Fitting an antibody to the strand edge of cystatin-B

A tyrosine sits just past the end of a strand in cystatin-B, a cysteine protease inhibitor, with a proline next to it and lysines close by. This patch is the site for an antibody Fv.

Target sequence: MPIVGGPGQAKEADASIQQICNKIKACAEKKAGVNFSLFKAISYKTQVVAGTNYFIKVHVGGDVYAHVRVLNLSSNGGELQLTSIKYPKILSDPIEYF

Starting design: VH: EVQLVESGGGLVQPGGSLRLSCAASGFTFSDDYMHWVRQAPGKGLEWVASINLDDGSTSYADSVKGRFTISADTSKNTAYLQMNSLRAEDTAVYYCARGDDEFVISDRRRFFAYWGQGTLVTVSS VL: DIQMTQSPSSLSASVGDRVTITCRASQSIVAFLAWYQQKPGKAPKLLIYSAQVLQSGVPSRFSGSRSGTDFTLTISSLQPEDFATYYCQQTRNLPLTFGQGTKVEIK

Here is the predicted structure of the unmutated complex.
């Protein structure tokens, strides 16, 4: 098993993680009461549940970040549900389970 | 509904002591911070002290370090501020305050969503 | 320690006016800033946290903005109940610090 992305370590976001962020961006804005001029996934962790929890560090413009928790209820990219957001965050704040 | 009620203010001579209480209701007294903020008559707001209700850790403004002690009794949903060696410049309305724990999570120890009504402490000879 | 410099210290305005209050941090606080309203004899009331997030129950005429270390509270159309003193507070570092306040008075 590669050391990069092992237990407790965050992985760099890829196109699939950005697609998750794009799908929940409007919900995140509604919940935070803020329009995000940028919503770029930076890094993430996963957690296996009855589906997958994604914990994603998102760049939201300038020096400001958010950490989002997104539940995917199926293994093939089914229903996505934003379940929590931490905002504001800074780049140096590690993405963690929450 | 979250409610915070301060008590224990009054008139005290310099060098004296008072203990303030903050009775809390409408939330779980755990995994959160309680704060004391004061306001001298006609002046602005000054943070005084904080306690993490989970682990008991405390922090203090330099102006009160060594003289004031913040504590909490989770069984009574009450936070306390023990004030010793009081000085004229400690004269203020003392508020207790709590952060917010809604869906959008910010560092709860850093802003004050809920405030009590305040209790006046007057330090005068 | 992070100093918060608020301006103006007071202003006079009429109902319906657009009011702006500014607050400058002595060093970067990112978006870790809150705004409070306080009426005489009352506790402060949280209006805005995280620089621009409106607290539940606060009217939409209130808004916050940030440019670097400069922060602005705007009341788009002043109402009679908005005459009060306003404080900013940085929420990034201990000790937590407030601006000195801005009193908004009836013209």
């Amino acid at each position: 098993m590669p050391i990069v992305g092992g237990p407790g370590q965050a992985k760099e976001a890829d196109a699939s993680i950005q697609q998750i962020c794009n799908k929940i961006k409007a919900c995140a804005e509604k919940k935070a009461g803020v329009n995000f001029s940028l919503f770029k996934a930076i890094s993430y962790k996963t957690q296996v549940v009855a589906g997958t929890n994604y914990f994603i560090k998102v760049h939201v413009g300038g020096d400001v970040y958010a950490h989002v928790r997104v539940l995917n209820l199926s293994s093939n990219g089914g229903e996505l549900q934003l379940t929590s957001i931490k905002y504001p965050k800074i780049l140096s704040d590690p993405i963690e389970y929450f | 509904e979250v409610q915070l009620v301060e008590s224990g203010g009054g008139l005290v001579q310099p060098g004296g002591s008072l203990r303030l209480s903050c009775a809390a209701s409408g939330f779980t007294f755990s995994d959160d911070y309680m704060h004391w903020v004061r306001q001298a008559p006609g002046k602005g707001l000054e943070w005084v002290a904080s306690i993490n209700l989970d682990d008991g850790s405390t922090s203090y403004a330099d102006s009160v370090k060594g003289r004031f002690t913040i504590s909490a009794d989770t069984s009574k949903n009450t936070a306390y501020l023990q004030m010793n060696s009081l000085r004229a410049e400690d004269t203020a309305v003392y508020y207790c305050a709590r952060g917010d724990d809604e869906f959008v999570i910010s560092d709860r120890r850093r802003f004050f969503a809920y405030w009590g009504q305040g209790t006046l402490v007057t330090v005068s000879s | 320690d992070i100093q918060m410099t608020q301006s103006p210290s007071s202003l006079s305005a009429s109902v319906g006016d657009r009011v702006t209050i500014t607050c400058r941090a002595s060093q970067s606080i990112v978006a870790f800033l809150a705004w409070y309203q306080q009426k005489p004899g009352k506790a402060p009331k949280l209006l805005i946290y995280s620089a621009q997030v409106l607290q539940s129950g606060v009217p939409s005429r209130f808004s916050g903005s940030r440019s670097g270390t400069d922060f602005t509270l705007t009341i788009s159309s002043l109402q009679p109940e908005d005459f009060a003193t306003y404080y900013c507070q940085q929420t990034r570092n201990l000790p937590l610090t407030f601006g000195q306040g801005t009193k908004v008075e009836i013209k």

Every structure and outcome here comes from computation, and no affinity has been measured. Binder residues carry H: or L: for heavy or light chain and are numbered sequentially along each. Target residues have no prefix.

The tyrosine is Y87. At the start, CDR-H3 lies along the strand leading to it and touches helix residue K31, while the light chain covers P88 and I90, and L:R66 pairs with D63. Each candidate is compared with the template, the best design so far.

Does H:V104F + L:S50L + L:V53I enhance predicted affinity? H:V104 rests against K31 and I85. In CDR-L2, L:S50 meets Y87 and P88, and L:V53 meets Y87.

Result: No, it is diminished. The model cannot place this binder reliably. All three side chains grow, so crowding is a plausible cause.

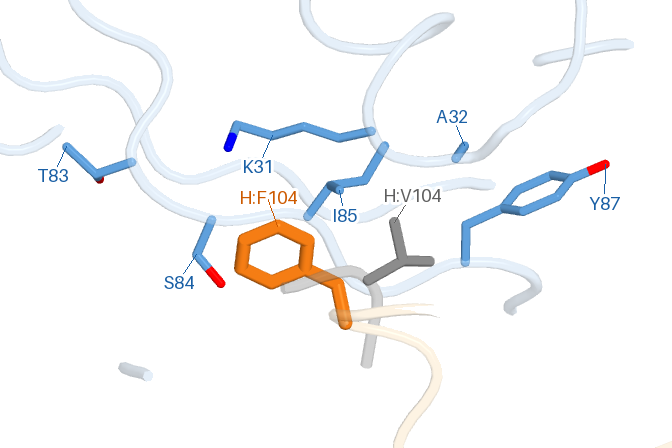
H:V104F near K31, I85 and Y87, with the old side chain gray, the new one orange and target residues blue. Throughout, dashed lines are the polar contacts of just the one model drawn; the text counts only contacts that most of the models share.

True or false: H:F103I + L:Q52N + L:T91A strengthens predicted binding. H:F103 lies against K31 and T83, L:Q52 touches V34, and L:T91 in CDR-L3 has no regular partner.

Result: False; predicted binding gets weaker. No dependable pose emerges. Isoleucine may cover the lysine's aliphatic stem less well than a ring does, though the other edits could contribute.

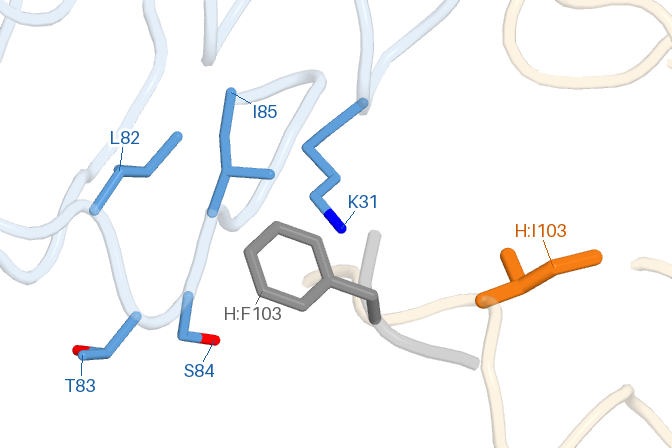
H:F103I overlaid on the earlier design's pose, beside K31, T83 and I85.

Is predicted binding impaired by H:I105K + L:L54R? H:I105 hydrogen-bonds backbone to backbone with I85 and Y87 and leans on K86. L:L54 in CDR-L2 makes no lasting contact.

Result: Not at all; it is enhanced, and both edits enter the template. H:K105 keeps the backbone bonds but leaves K86, and L:R54 finds no steady partner. Although some light-chain packing goes, H:S106 now bonds to the P88 backbone and H:D107 forms a salt bridge with K89. The benefit may come from the loop resettling.

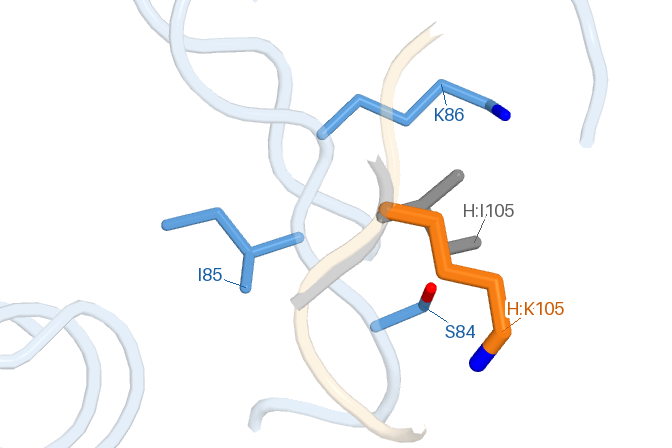
H:I105K beside S84, I85 and K86.

What does H:R109N + L:Y49W do to predicted binding? H:R109 lies over Y87 and P88, and framework residue L:Y49 hydrogen-bonds to the A32 backbone.

Result: Decline. H:N109 retains only P88, and L:W49 trades the hydrogen bond for contact with Y87. H:K105 also loses its backbone bonds, suggesting that CDR-H3 is displaced from the strand.

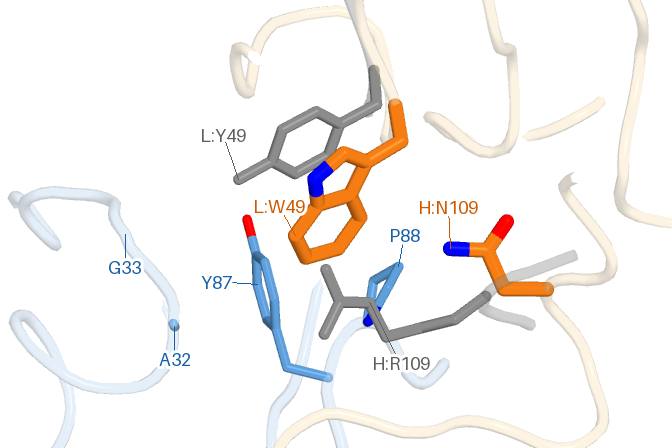
H:R109N + L:Y49W near A32, Y87 and P88.

Is H:V104T + H:S106D + H:D107E a predicted gain, loss or neutral change? H:V104 touches K31 and I85. H:S106 meets K86 and Y87 and bonds to the P88 backbone, while H:D107 pairs with K89 close to the acidic D93.

Result: A large loss, with no trustworthy pose. Extra negative charge near D93 could be costly, as could a polar group against I85.

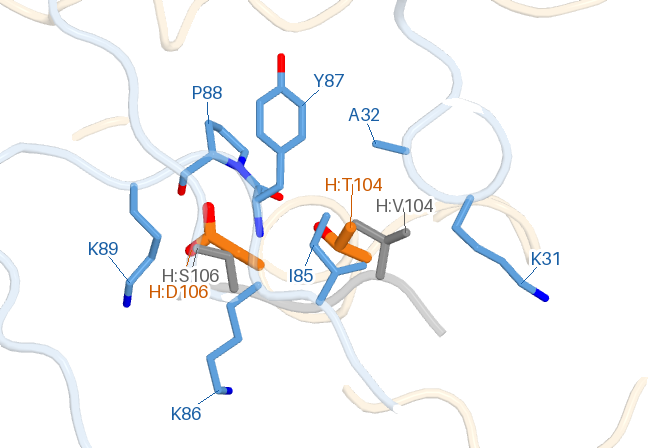
H:S106D and H:V104T overlaid on the earlier design's pose, near I85, K86, Y87 and P88.

Does H:S106V + L:F32L raise predicted affinity? H:S106 has its hydrogen bond to P88, and L:F32 in CDR-L1 covers P88 and I90.

Result: No, it falls sharply, and the binder's placement is uncertain. Valine lacks serine's hydroxyl, and leucine lacks a flat face for the proline ring. Either could matter.

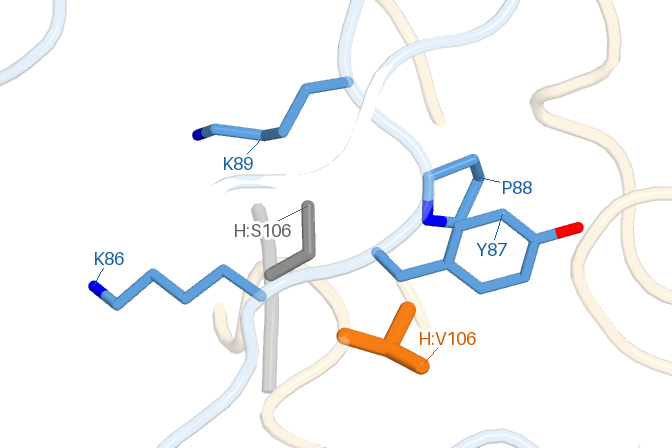
H:S106V beside K86, Y87, P88 and K89.

True or false: H:K105L + H:S106Y tightens predicted binding. H:K105 holds I85 and Y87 through its backbone, and H:S106 nestles against K86, Y87 and P88.

Result: False; it weakens, leaving no reliable pose. Leucine can offer the same backbone bonds, so the bulky tyrosine is the likelier suspect.

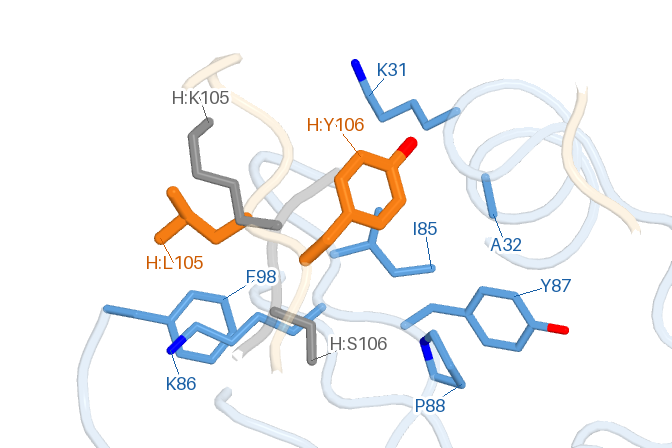
H:S106Y + H:K105L near I85, K86, Y87 and P88.

Does H:K105I + H:R108N impair predicted binding? The first edit restores isoleucine at the strand-pairing position. The second removes an arginine that lies on P88 and I90 and forms a salt bridge with D93.

Result: No, it is preserved, and the template stays. H:I105 keeps the backbone bonds, while H:N108 has no stable contact. H:S106 loses its bond to P88, but L:S50 gains one to the Y87 backbone. The D93 salt bridge appears dispensable.

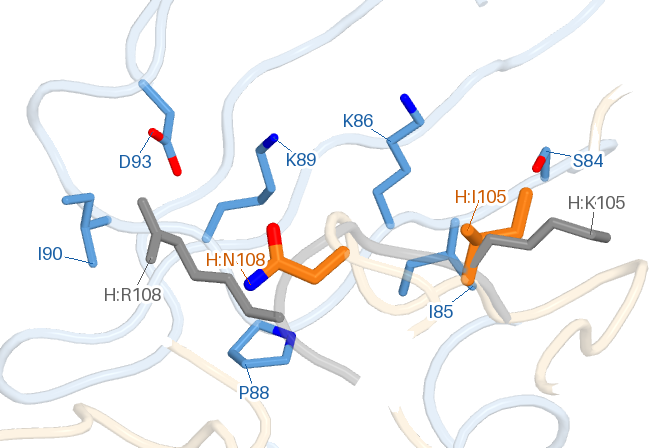
H:K105I + H:R108N near I85, K86, P88, I90 and D93.

What verdict describes the predicted effect of H:R108Y + H:R109K? H:R108 reaches P88, I90 and D93, and H:R109 covers Y87 and P88.

Result: Improvement, and both edits join the template. Neither new residue holds the target steadily, and H:S106 lets go of P88. Instead, L:A31 meets P88, L:S50 bonds to the Y87 backbone and H:D107 rests against K89. Similar shifts accompany the previous, neutral candidate, so contacts alone do not explain the gain.

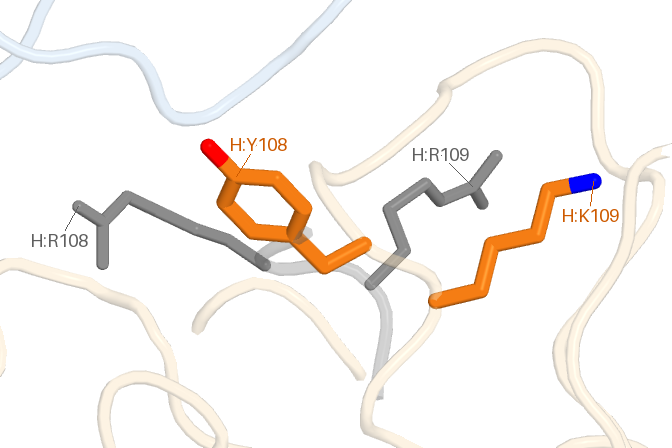
H:R108Y + H:R109K, with the old binder overlaid on the new pose and no target residue near enough to draw.

Gain, loss or neutral: what is predicted for H:V104I + L:Y49H + L:T91F? H:V104 now sits among K31, A32, I85 and Y87. Neither light-chain residue has a consistent contact in this template.

Result: Loss. H:I104 keeps only K31 and A32, L:H49 and L:F91 find no partner, and L:S50 loses its bond to Y87. The larger side chains may seat the binder less snugly.

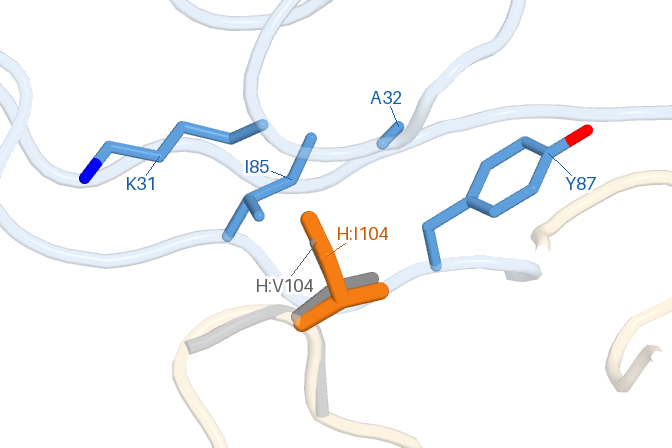
H:V104I among K31, A32, I85 and Y87.

Does H:F111R + L:Y49H + L:V53G enhance predicted affinity? H:F111 in CDR-H3 and L:Y49 have no steady hold on the target, while L:V53 presses against A32 and Y87.

Result: Yes, greatly, and all three enter the template. H:R111 hydrogen-bonds to the Y87 backbone. L:H49 bonds to the A32 backbone and lies against A32 and Y87, while L:G53 only grazes A32, G33 and V34. H:V104 gives up some packing, but H:F103 gains backbone bonds with S84 and I85. The same histidine finds no partner in the previous candidate, so removing the valine may make room for it, though no edit is tested alone.

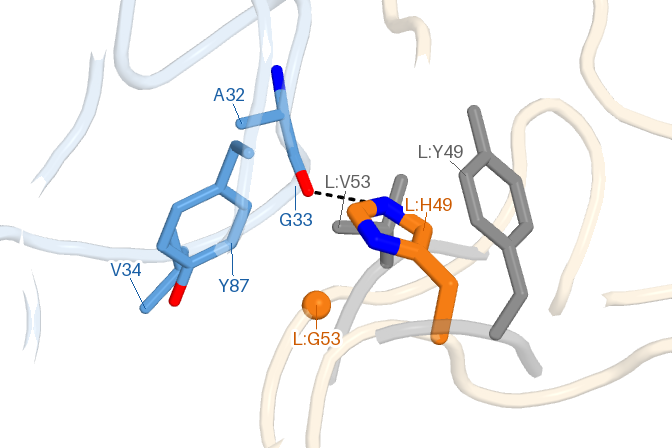
L:V53G + L:Y49H beside A32, G33, V34 and Y87.

True or false: H:S106F + L:Q52A strengthens predicted binding. H:S106 now just brushes Y87, as L:Q52 does G33 and V34.

Result: False; it gets much weaker. H:F106 does settle against Y87, and L:A52 remains peripheral, but H:D107 loses a salt bridge that it makes with K86 in the template. The ring may gain its contact by distorting the loop.

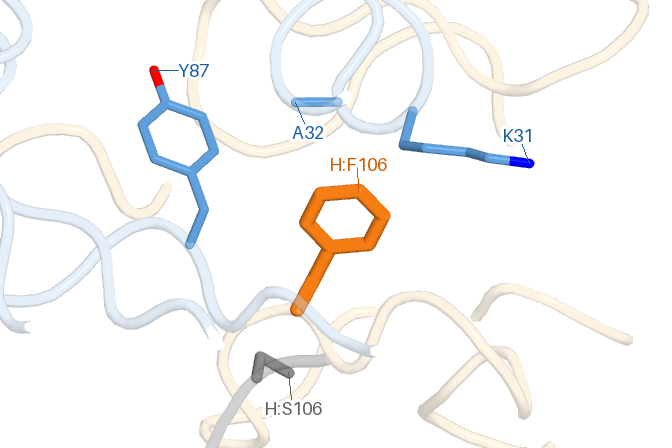
H:S106F near K31, A32 and Y87.

Is predicted binding impaired by H:D107N + L:S50N? H:D107 pairs with K86 and K89, despite nearby D93. L:S50 bonds to the Y87 backbone and touches Y87 and P88.

Result: Yes, severely. L:N50 keeps serine's contacts, but H:N107 loses its hold on the target. The bonds from H:F103 to S84 and H:R111 to Y87 also go. The lost negative charge is a likely contributor.

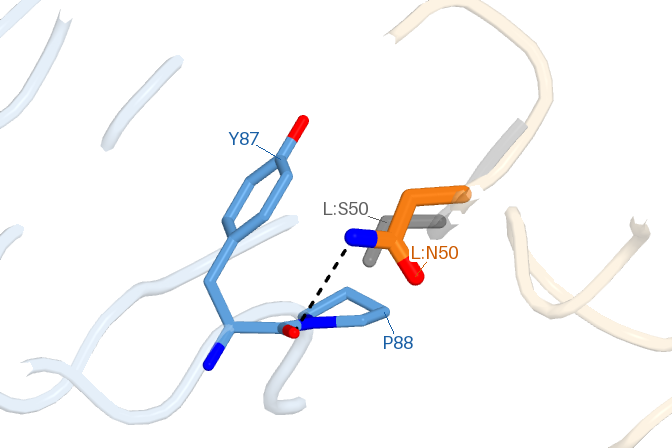
L:S50N beside Y87 and P88.

How does predicted binding respond to H:D107Q + L:Q52T? H:D107 bridges the lysines K86 and K89, and L:Q52 skims G33 and V34.

Result: Decline. H:Q107 scarcely reaches K89, L:T52 adds only a faint touch on Y87, and H:F103 loses its bond to S84. Again, an amide seems a poor substitute for a carboxylate between lysines.

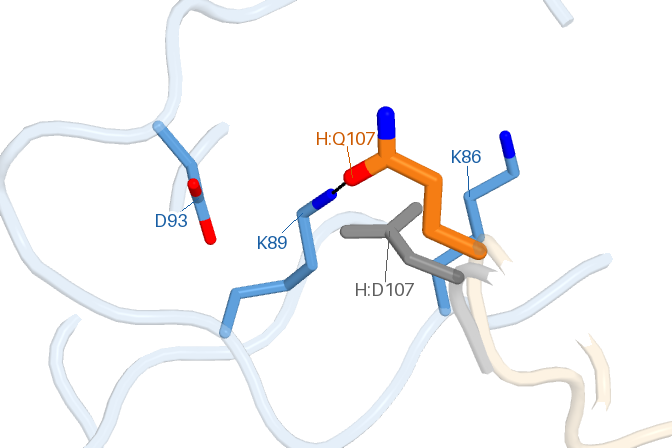
H:D107Q near K86, K89 and D93.

Would you label H:S106L + L:S50G + L:G53L a predicted gain, loss or neutral change? H:S106 grazes Y87, L:S50 bonds to its backbone and touches P88, and L:G53 lies lightly along A32, G33 and V34.

Result: A large loss, and the pose cannot be trusted. The leucines may crowd close-fitting spots, while glycine removes the hydroxyl beside Y87.

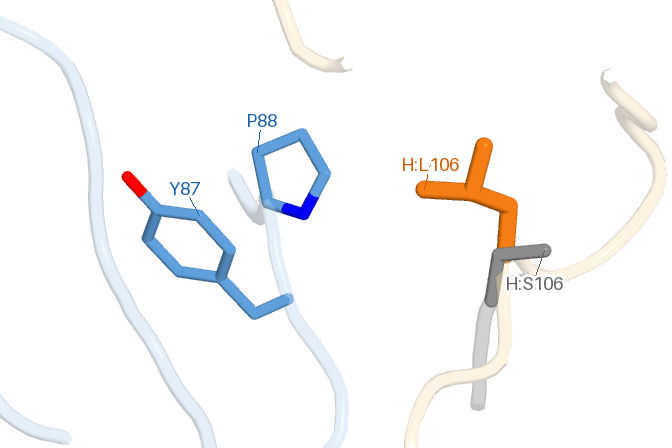
H:S106L beside Y87 and P88.

Does H:D107Q + L:F32W improve predicted affinity? H:D107 makes its salt bridges with K86 and K89, and L:F32 covers P88 and I90.

Result: No, it is diminished. H:Q107 hydrogen-bonds to K89 and L:W32 extends its coverage to K89, while L:R54 loses a contact with G33. The wider ring apparently cannot make up for the missing salt bridges.

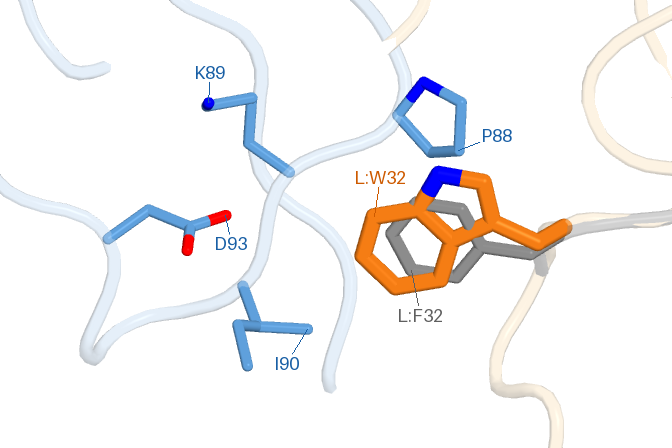
L:F32W near P88, K89, I90 and D93.

True or false: H:F103W + H:S106L strengthens predicted binding. H:F103 lies against K31 and the strand from L82 to I85, with backbone bonds to S84 and I85. H:S106 lightly touches Y87.

Result: False; it becomes far weaker. H:W103 covers the same residues but loses the backbone bonds, as does H:K105, and H:L106 merely brushes K86. Added bulk probably pries the loop off the strand.

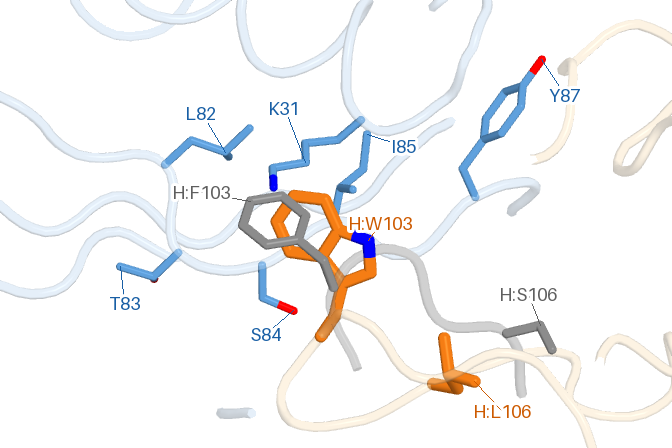
H:F103W + H:S106L near K31, T83, S84, I85 and Y87.

The best design carries H:I105K + H:R108Y + H:R109K + H:F111R + L:Y49H + L:V53G + L:L54R. Its modelled interface is confident, and it is predicted to bind far better than the start.

Final design: VH: EVQLVESGGGLVQPGGSLRLSCAASGFTFSDDYMHWVRQAPGKGLEWVASINLDDGSTSYADSVKGRFTISADTSKNTAYLQMNSLRAEDTAVYYCARGDDEFVKSDYKRRFAYWGQGTLVTVSS VL: DIQMTQSPSSLSASVGDRVTITCRASQSIVAFLAWYQQKPGKAPKLLIHSAQGRQSGVPSRFSGSRSGTDFTLTISSLQPEDFATYYCQQTRNLPLTFGQGTKVEIK

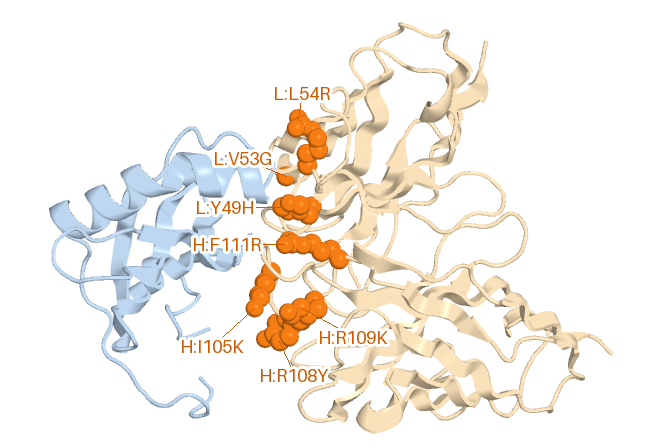
The whole final complex, with the target pale blue, the binder pale orange and side chains that differ from the start as orange spheres.

The predictions favor a CDR-H3 whose backbone pairs with I85 and Y87 through H:F103 and H:K105. They favor phenylalanine at H:103, valine at H:104 against K31, a small serine at H:106 and aspartate at H:107 between K86 and K89. Isoleucine also supports the backbone pairing at H:105.

Around Y87, they favor hydrogen bonds to the target's backbone: H:R111 and L:S50 to Y87 itself, and L:H49 to A32, with glycine at L:53 leaving room. L:R54 bonds backbone to backbone with G33, L:F32 supplies a ring over P88 and I90, and L:R66 supplies a positive charge for D63.

They disfavor bulk at H:104 and H:106, loss of the charge at H:107, and extra packing that comes at the cost of strand pairing. Because every edit is tested alongside others, these preferences remain inferences from combinations.